Antibody substitutions against Staphylococcus aureus single-stranded DNA-binding protein

The surface this antibody Fv covers on the SSB domain of Staphylococcus aureus single-stranded DNA-binding protein spans several strands, their neighbouring loops and the end of a helix. It mixes hydrophobic, polar and charged side chains.

Target sequence: MLNRTILVGRLTRDPELRTTQSGVNVASFTLAVNRTFTNAQGEREADFINIIVFKKQAENVNKYLSKGSLAGVDGRLQTRNYENKEGQRVYVTEVVADSIQFLE

Starting Fv: VH: EVQLVQSGAEVKKPGASVKVSCKASGYSFTDGVMHWVRQAPGQGLEWIGGIIIFIGIPKYRQKFQGRVTMTADTSTSTVYMELSSLRSEDTAVYYCARDILLPKVGGKKSYNLVWGQGTLVTVSS VL: DVQVTQSPSSLSASVGDRVTITCRSSQSFDDPLRLTYLSWYLHKPGKAPQLLIYEASNRASGVPDRFSGSGSGTDFTLTISSLQPEDFATYYCMQSPGPVRTFGQGTKVEIK

Predicted structure:
Amino acid sequence: MLNRTILVGRLTRDPELRTTQSGVNVASFTLAVNRTFTNAQGEREADFINIIVFKKQAENVNKYLSKGSLAGVDGRLQTRNYENKEGQRVYVTEVVADSIQFLE
Amino acid sequence: EVQLVQSGAEVKKPGASVKVSCKASGYSFTDGVMHWVRQAPGQGLEWIGGIIIFIGIPKYRQKFQGRVTMTADTSTSTVYMELSSLRSEDTAVYYCARDILLPKVGGKKSYNLVWGQGTLVTVSS
Amino acid sequence: DVQVTQSPSSLSASVGDRVTITCRSSQSFDDPLRLTYLSWYLHKPGKAPQLLIYEASNRASGVPDRFSGSGSGTDFTLTISSLQPEDFATYYCMQSPGPVRTFGQGTKVEIK
Repeated sequence: MLNRTILVGRLTRDPELRTTQSGVNVASFTLAVNRTFTNAQGEREADFINIIVFKKQAENVNKYLSKGSLAGVDGRLQTRNYENKEGQRVYVTEVVADSIQFLE
Repeated sequence: EVQLVQSGAEVKKPGASVKVSCKASGYSFTDGVMHWVRQAPGQGLEWIGGIIIFIGIPKYRQKFQGRVTMTADTSTSTVYMELSSLRSEDTAVYYCARDILLPKVGGKKSYNLVWGQGTLVTVSS
Repeated sequence: DVQVTQSPSSLSASVGDRVTITCRSSQSFDDPLRLTYLSWYLHKPGKAPQLLIYEASNRASGVPDRFSGSGSGTDFTLTISSLQPEDFATYYCMQSPGPVRTFGQGTKVEIK
């Protein structure tokens, strides 16, 4: 089946790099993807998309990108869920990047 | 070392078209935006447009919309800019350019700006 | 399109002078991240432009302390606190909230 997501936007903050118990580097960040128009109040809204990237690209994202960096993301949508401290099922949608392009 | 090498100078008559090439080397071609900027005699820099290479989507300044076409050929690492319906006001040096993102230094962003050597386009009768 | 206007168009100055160049955008940039995407460049004939200031006030790597930027909204300033011989050039401000770029018309700083 087909699952492909291509985004261009800016990082909302510096990326977060961590290492899994199995030794895999993982970087995460949120990409602000501006809409092409302004709302009724003259404000430009954005979609905020969670991005996860693994291994060497995770290291590169942490090394090169900062809050406000313009990046391209080519990946796929992925859902996951977990139970929070209140016992509630929380669902998360994110993009798992196959490639990250450093645009600016 | 990143290099951008442009095609040679052109002389055109009003109403004609010109196509300028920009061949990239020393960098992953699919990374980034290739910009086109011109400088007419005695004038400042003017951004024409740019192409987001990995998706092949160009963005143009509105004043050029309808007269300019930007394309990328990944097999030859070459970007093209074609400007049609030329007028004398289009006489300028045309540059391709890109930002090369470098590793952060002291937590600060670091960029290397790379420009082609320029292509003189002269529009005269 | 946003229009960006620099002032002055040119100026004459001596080594050691304090130089101030202003840049005005026709519209306030409305950014959800509240970042200012205004940059300052130095350009000498036959060379690529050099980035001096990004995001209105941050010096690029390797840029001397004499260069500083300030401003927000629609009004921005580049200041050279003590002009050096290598600083005689044309200066551009540029607004780039995304891949679209808008240059000011340039300010030529000439030796007296």

All structures here are computer models, and the binding effects are predicted from them, not measured. Numbering is sequential along each chain. Antibody residues are marked VH or VL, and unmarked residues belong to the target. Each design is made from, and compared with, the best so far, called the template.

What happens with lysine in place of VH Gly32, in CDR-H1?

Result: Predicted binding is weaker. The glycine only grazes Phe102 and Leu103, and the lysine design cannot be placed reliably on the target. There may be too little room for a long, charged side chain.

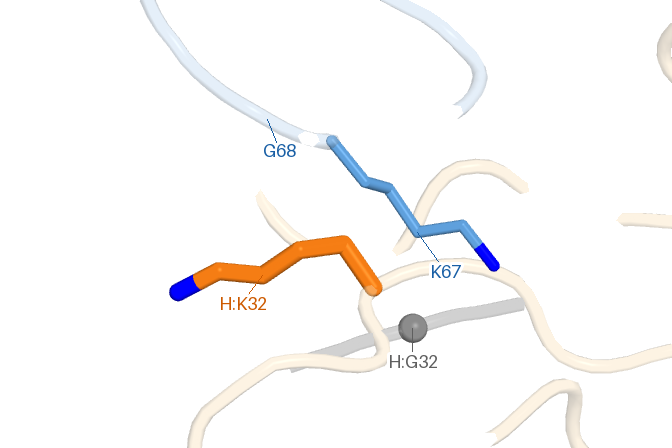
Lysine (orange) in place of VH Gly32 (gray), with target Lys67 and Gly68 (blue) and the template overlaid on the new pose. Throughout, dashed lines are the polar contacts of just the one model drawn; the discussion ignores those that don't recur across predictions.

How does asparagine fare in place of VH Tyr111, in CDR-H3?

Result: It is predicted to be tolerated, and the template stays. The tyrosine has no consistent contact, and asparagine merely brushes Glu104. A like-charge pairing of VH Asp99 with Glu104 disappears, but so do hydrogen bonds from VH Lys104 to the Asn62 and Lys63 backbones, so the effects may cancel.

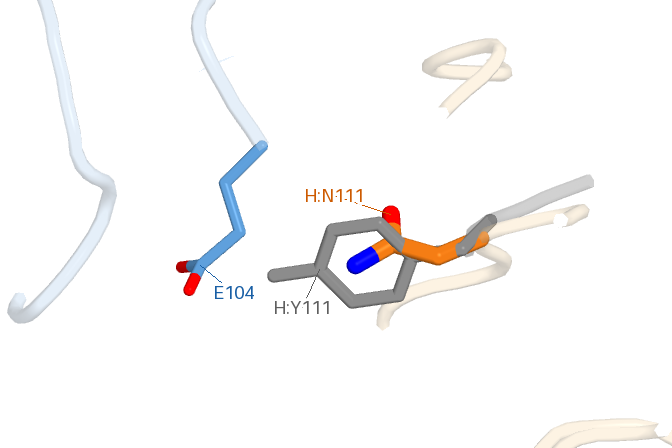
Asparagine in place of VH Tyr111, with target Glu104.

What follows from glutamate in place of VL Pro97, in CDR-L3?

Result: There is a predicted loss. The proline's backbone hydrogen-bonds to Arg10, whereas the glutamate design has no dependable binding geometry. Although an acid might seem to suit arginine, the loop shape imposed by proline may matter more.

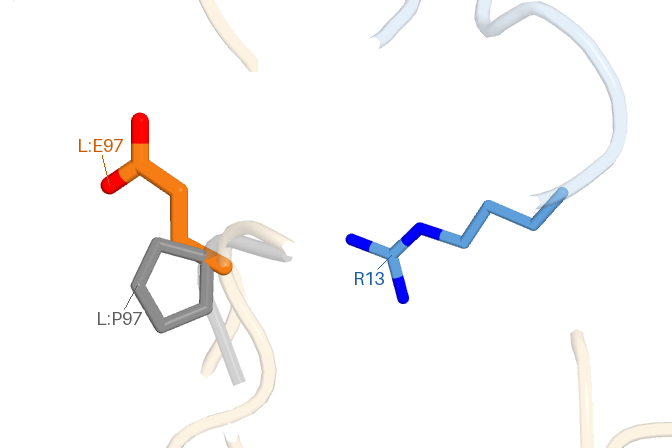
Glutamate in place of VL Pro97, overlaid in the new pose, with target Arg13.

What does glutamine do in place of VL Leu35, in CDR-L1?

Result: It is predicted to be damaging. Leucine lies at the fringe of Lys67 and Gly68, and with glutamine the antibody's position becomes uncertain. Such faint contacts do not explain the loss.

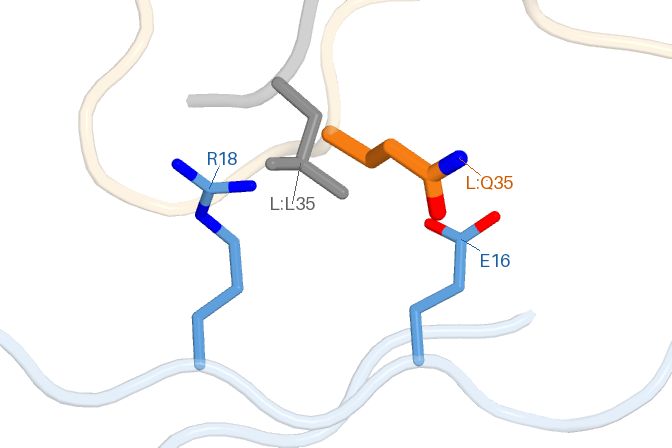
Glutamine in place of VL Leu35, overlaid in the new pose, with target Glu16 and Arg18.

What about phenylalanine in place of VL Gly98, in CDR-L3?

Result: A large predicted gain makes this the new template. Glycine hardly reaches Arg10, Leu70 and Glu104, while the ring rests against Val8 and Leu70 on the target's strands. Covering this hydrophobic patch probably outweighs the lost hydrogen bond from VL Pro97 to Arg10. The like-charge pairing of VH Asp99 with Glu104 also drops out of this model.

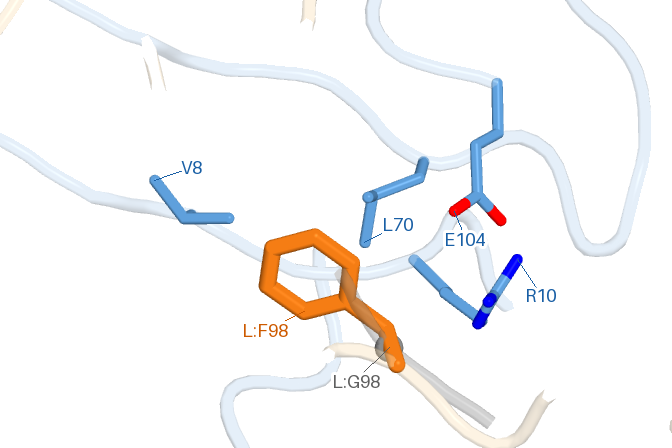
Phenylalanine in place of VL Gly98, with target Val8, Arg10, Leu70 and Glu104.

How does isoleucine perform in place of VL Leu33, in CDR-L1?

Result: Predicted binding is about the same, so leucine stays. Isoleucine keeps the contact with Thr12 but gives up Ala32. Gains elsewhere, including a hydrogen bond from VH Asp31 to the Phe102 backbone, may balance this and other lost packing.

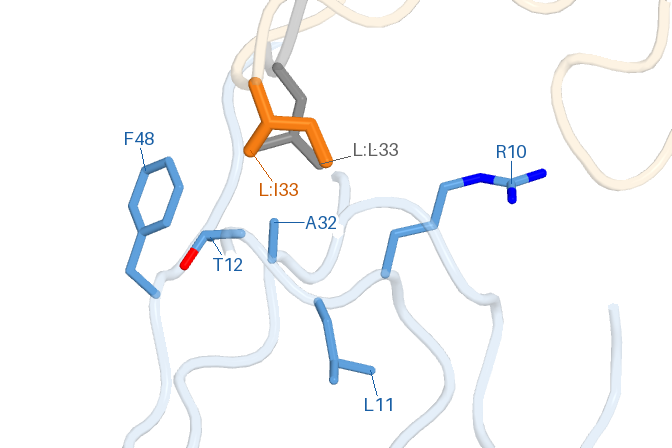
Isoleucine in place of VL Leu33, with target residues including Thr12 and Ala32.

What is the effect of threonine in place of VL Phe98?

Result: Predicted binding weakens. Packing against Val8 and Leu70 gives way to a glancing contact with Arg10, and VH Lys104 loses its packing against Tyr64 and Leu65. Threonine is probably too small and polar to cover the patch.

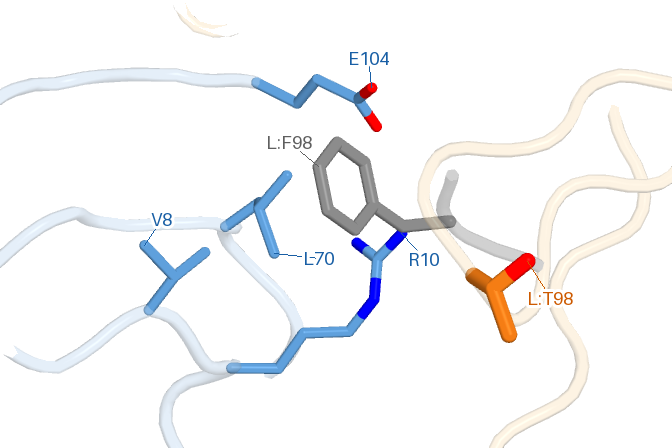
Threonine in place of VL Phe98, with target Val8, Arg10, Leu70 and Glu104.

What happens with glycine in place of VL Leu35?

Result: The predicted loss is large. In this template leucine sits against Gly68, and the glycine design yields no trustworthy pose. Since glutamine also fares poorly, hydrophobic bulk here may support the loop as well as the contact.

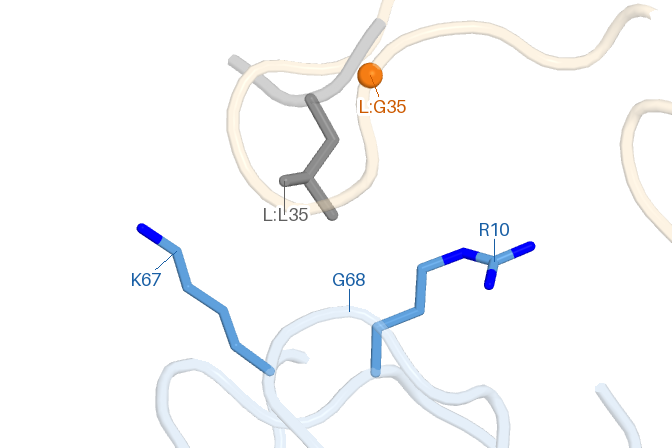
Glycine in place of VL Leu35, with target Arg10, Lys67 and Gly68.

How does tryptophan fare in place of VH Leu101, in CDR-H3?

Result: It is predicted to be severely damaging. Leucine nestles against Tyr64 and Phe102, but the tryptophan complex cannot be modelled with confidence. The double ring is plausibly too large for the space beside these aromatic residues.

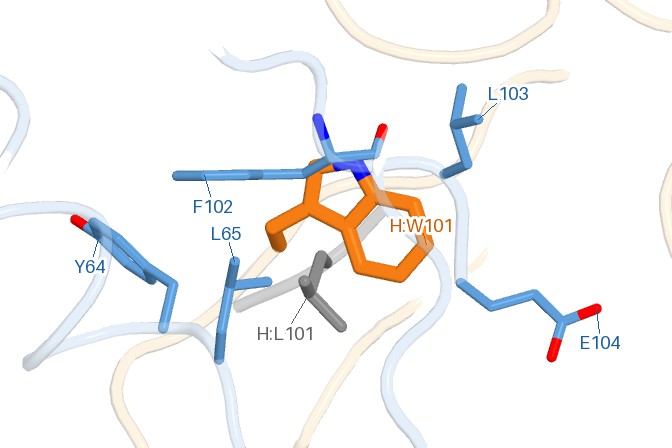
Tryptophan in place of VH Leu101, with target residues including Tyr64 and Phe102.

What does leucine do in place of VH Lys104, in CDR-H3?

Result: Predicted binding is far weaker. Lysine lies along Lys63, Tyr64 and Leu65, hydrogen-bonds to the Asn62 and Leu65 backbones, and makes a main-chain hydrogen bond with Lys63. The leucine design finds no reliable placement. An amino group suits the exposed carbonyls at a helix end, and leucine's lack of one is the likely cause.

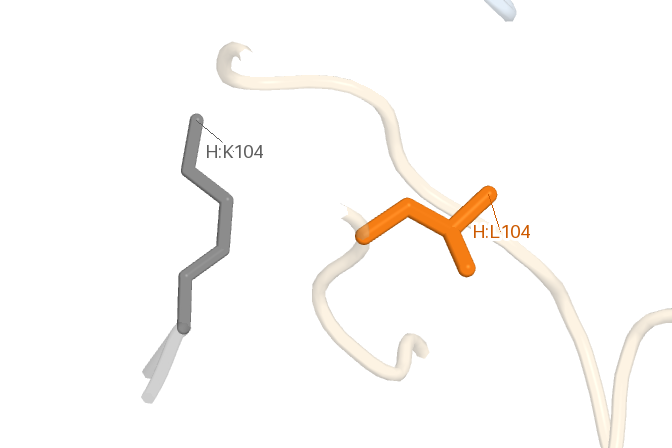
Leucine in place of VH Lys104, with the template overlaid on the new pose.

What follows from valine in place of VH Leu101?

Result: There is a slight predicted gain, and this design becomes the template. Valine keeps the contacts with Tyr64 and Phe102 and adds Glu104, which VH Tyr111 now also meets. Taken with the tryptophan outcome, this suggests a site suited to a compact hydrophobic residue.

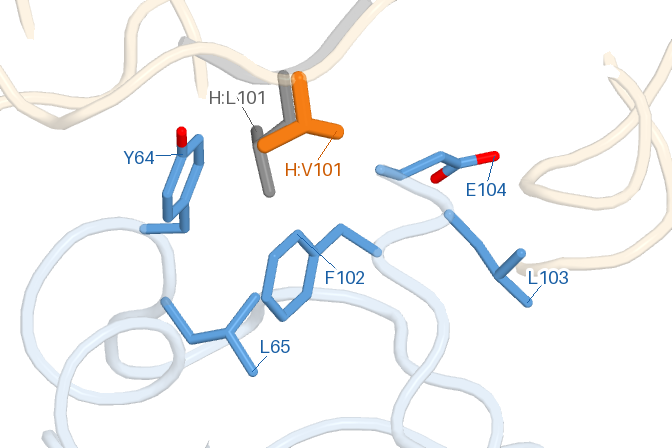
Valine in place of VH Leu101, with target residues including Tyr64, Phe102 and Glu104.

What about tyrosine in place of VL Phe98?

Result: The substitution is predicted to be tolerated, and phenylalanine stays. Either ring covers Val8 and Leu70, suggesting that the hydroxyl adds little. Among other shifts, VH Ile52 reaches Val8, while VL Asp30 lets go of Glu43 and Arg44.

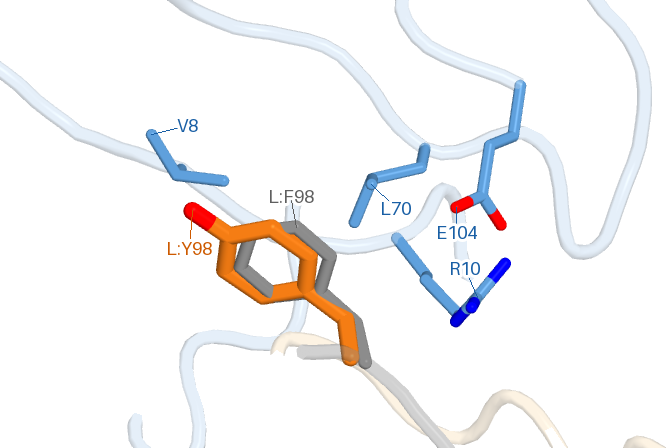
Tyrosine in place of VL Phe98, with target Val8, Arg10, Leu70 and Glu104.

How does serine perform in place of VH Asp99, in CDR-H3?

Result: It is predicted to be advantageous and enters the template. In the preceding template, aspartate sits near the similarly negative Glu104, which neutral serine only skims. Relief of that repulsion probably explains the gain, even though Glu104 loses its salt bridge with VL Arg101 and its packing with VH Val101.

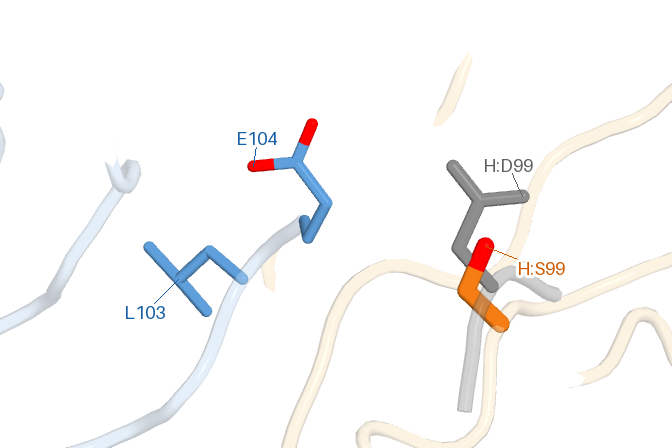
Serine in place of VH Asp99, with target Leu103 and Glu104.

On this template, what does isoleucine do in place of VL Leu33?

Result: Predicted binding is again essentially unchanged, and leucine is kept. Isoleucine holds Thr12 but loses Arg10 and Ala32. New hydrogen bonds, from VH Asp31 to Gln101 and from VH Tyr111 to Glu104, may compensate.

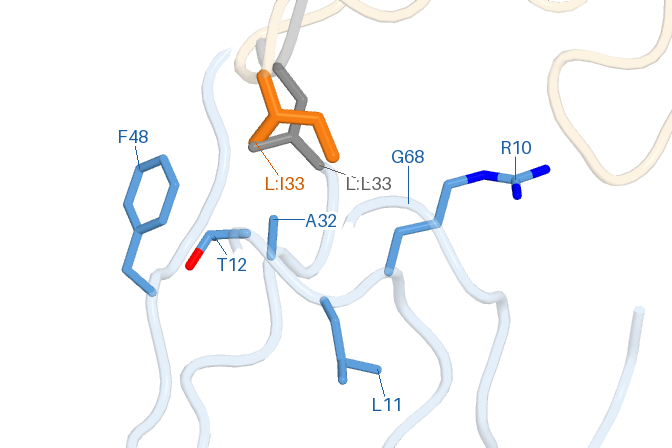
Isoleucine in place of VL Leu33, with target residues including Arg10, Thr12 and Ala32.

What is the effect of asparagine in place of VH Asp31, in CDR-H1?

Result: It is predicted to be neutral and is not carried forward. Aspartate scarcely meets Gln101 and Phe102, whereas asparagine leans on the former and hydrogen-bonds to the latter's backbone. VH Ile52 loses contact with Leu103, which may offset the closer fit.

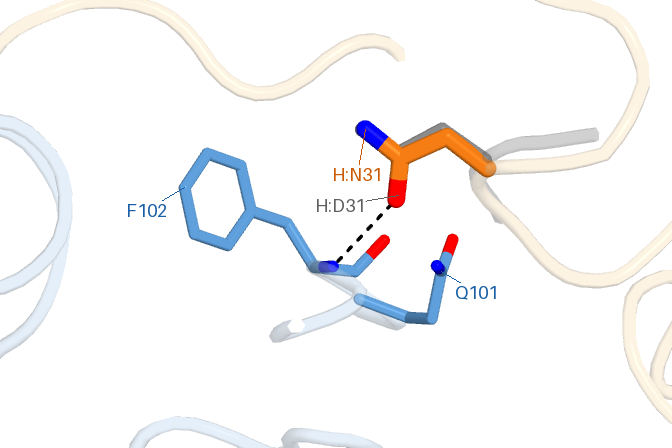
Asparagine in place of VH Asp31, with target Gln101 and Phe102.

What happens with leucine in place of VL Phe29, in CDR-L1?

Result: There is no clear predicted gain or loss, so the template stands. Neither side chain steadily touches the target. Contacts elsewhere shift both ways: VH Phe54 reaches Asp74, for example, while VL Asp30 loses its hydrogen bond to the Arg44 backbone.

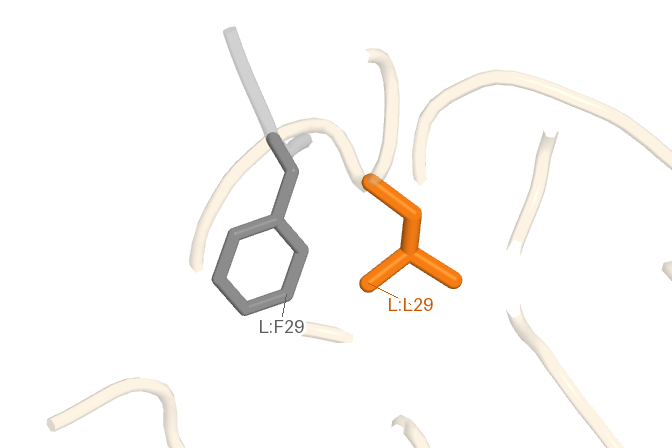
Leucine in place of VL Phe29, with no target residue near enough to show.

The best design overall combines phenylalanine in place of VL Gly98, valine in place of VH Leu101 and serine in place of VH Asp99. Its predicted binding is far stronger than that of the starting Fv, and its interface is modelled with moderate confidence.

Final Fv: VH: EVQLVQSGAEVKKPGASVKVSCKASGYSFTDGVMHWVRQAPGQGLEWIGGIIIFIGIPKYRQKFQGRVTMTADTSTSTVYMELSSLRSEDTAVYYCARSIVLPKVGGKKSYNLVWGQGTLVTVSS VL: DVQVTQSPSSLSASVGDRVTITCRSSQSFDDPLRLTYLSWYLHKPGKAPQLLIYEASNRASGVPDRFSGSGSGTDFTLTISSLQPEDFATYYCMQSPFPVRTFGQGTKVEIK

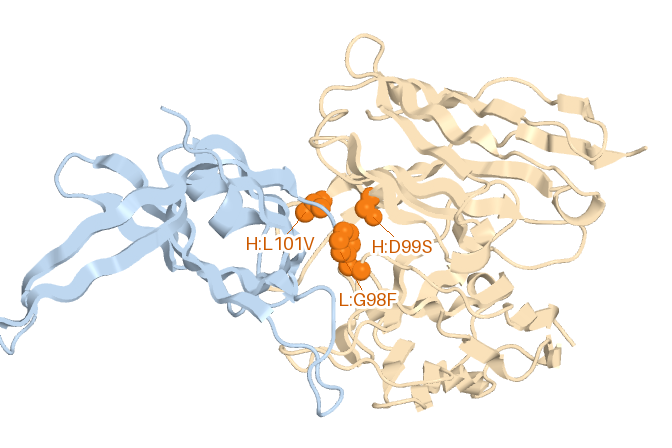
The final complex, with the target pale blue, the antibody pale orange and the substituted side chains as orange spheres.

Against this target, the predictions favor an aromatic ring at VL position 98 to cover Val8 and Leu70, a compact hydrophobic residue at VH position 101 beside Tyr64 and Phe102, and a small neutral one at VH position 99 near Glu104. They also favor keeping VH Lys104 at the helix end, VL Leu35 against Gly68, VL Pro97 and VH Gly32. VH positions 31 and 111 and VL positions 29 and 33 accept the alternatives tried without predicted benefit. The models argue against great bulk at VH position 101, negative charge at VH position 99, loss of the amino group at VH position 104, and small or polar non-aromatic replacements at VL positions 35 and 98.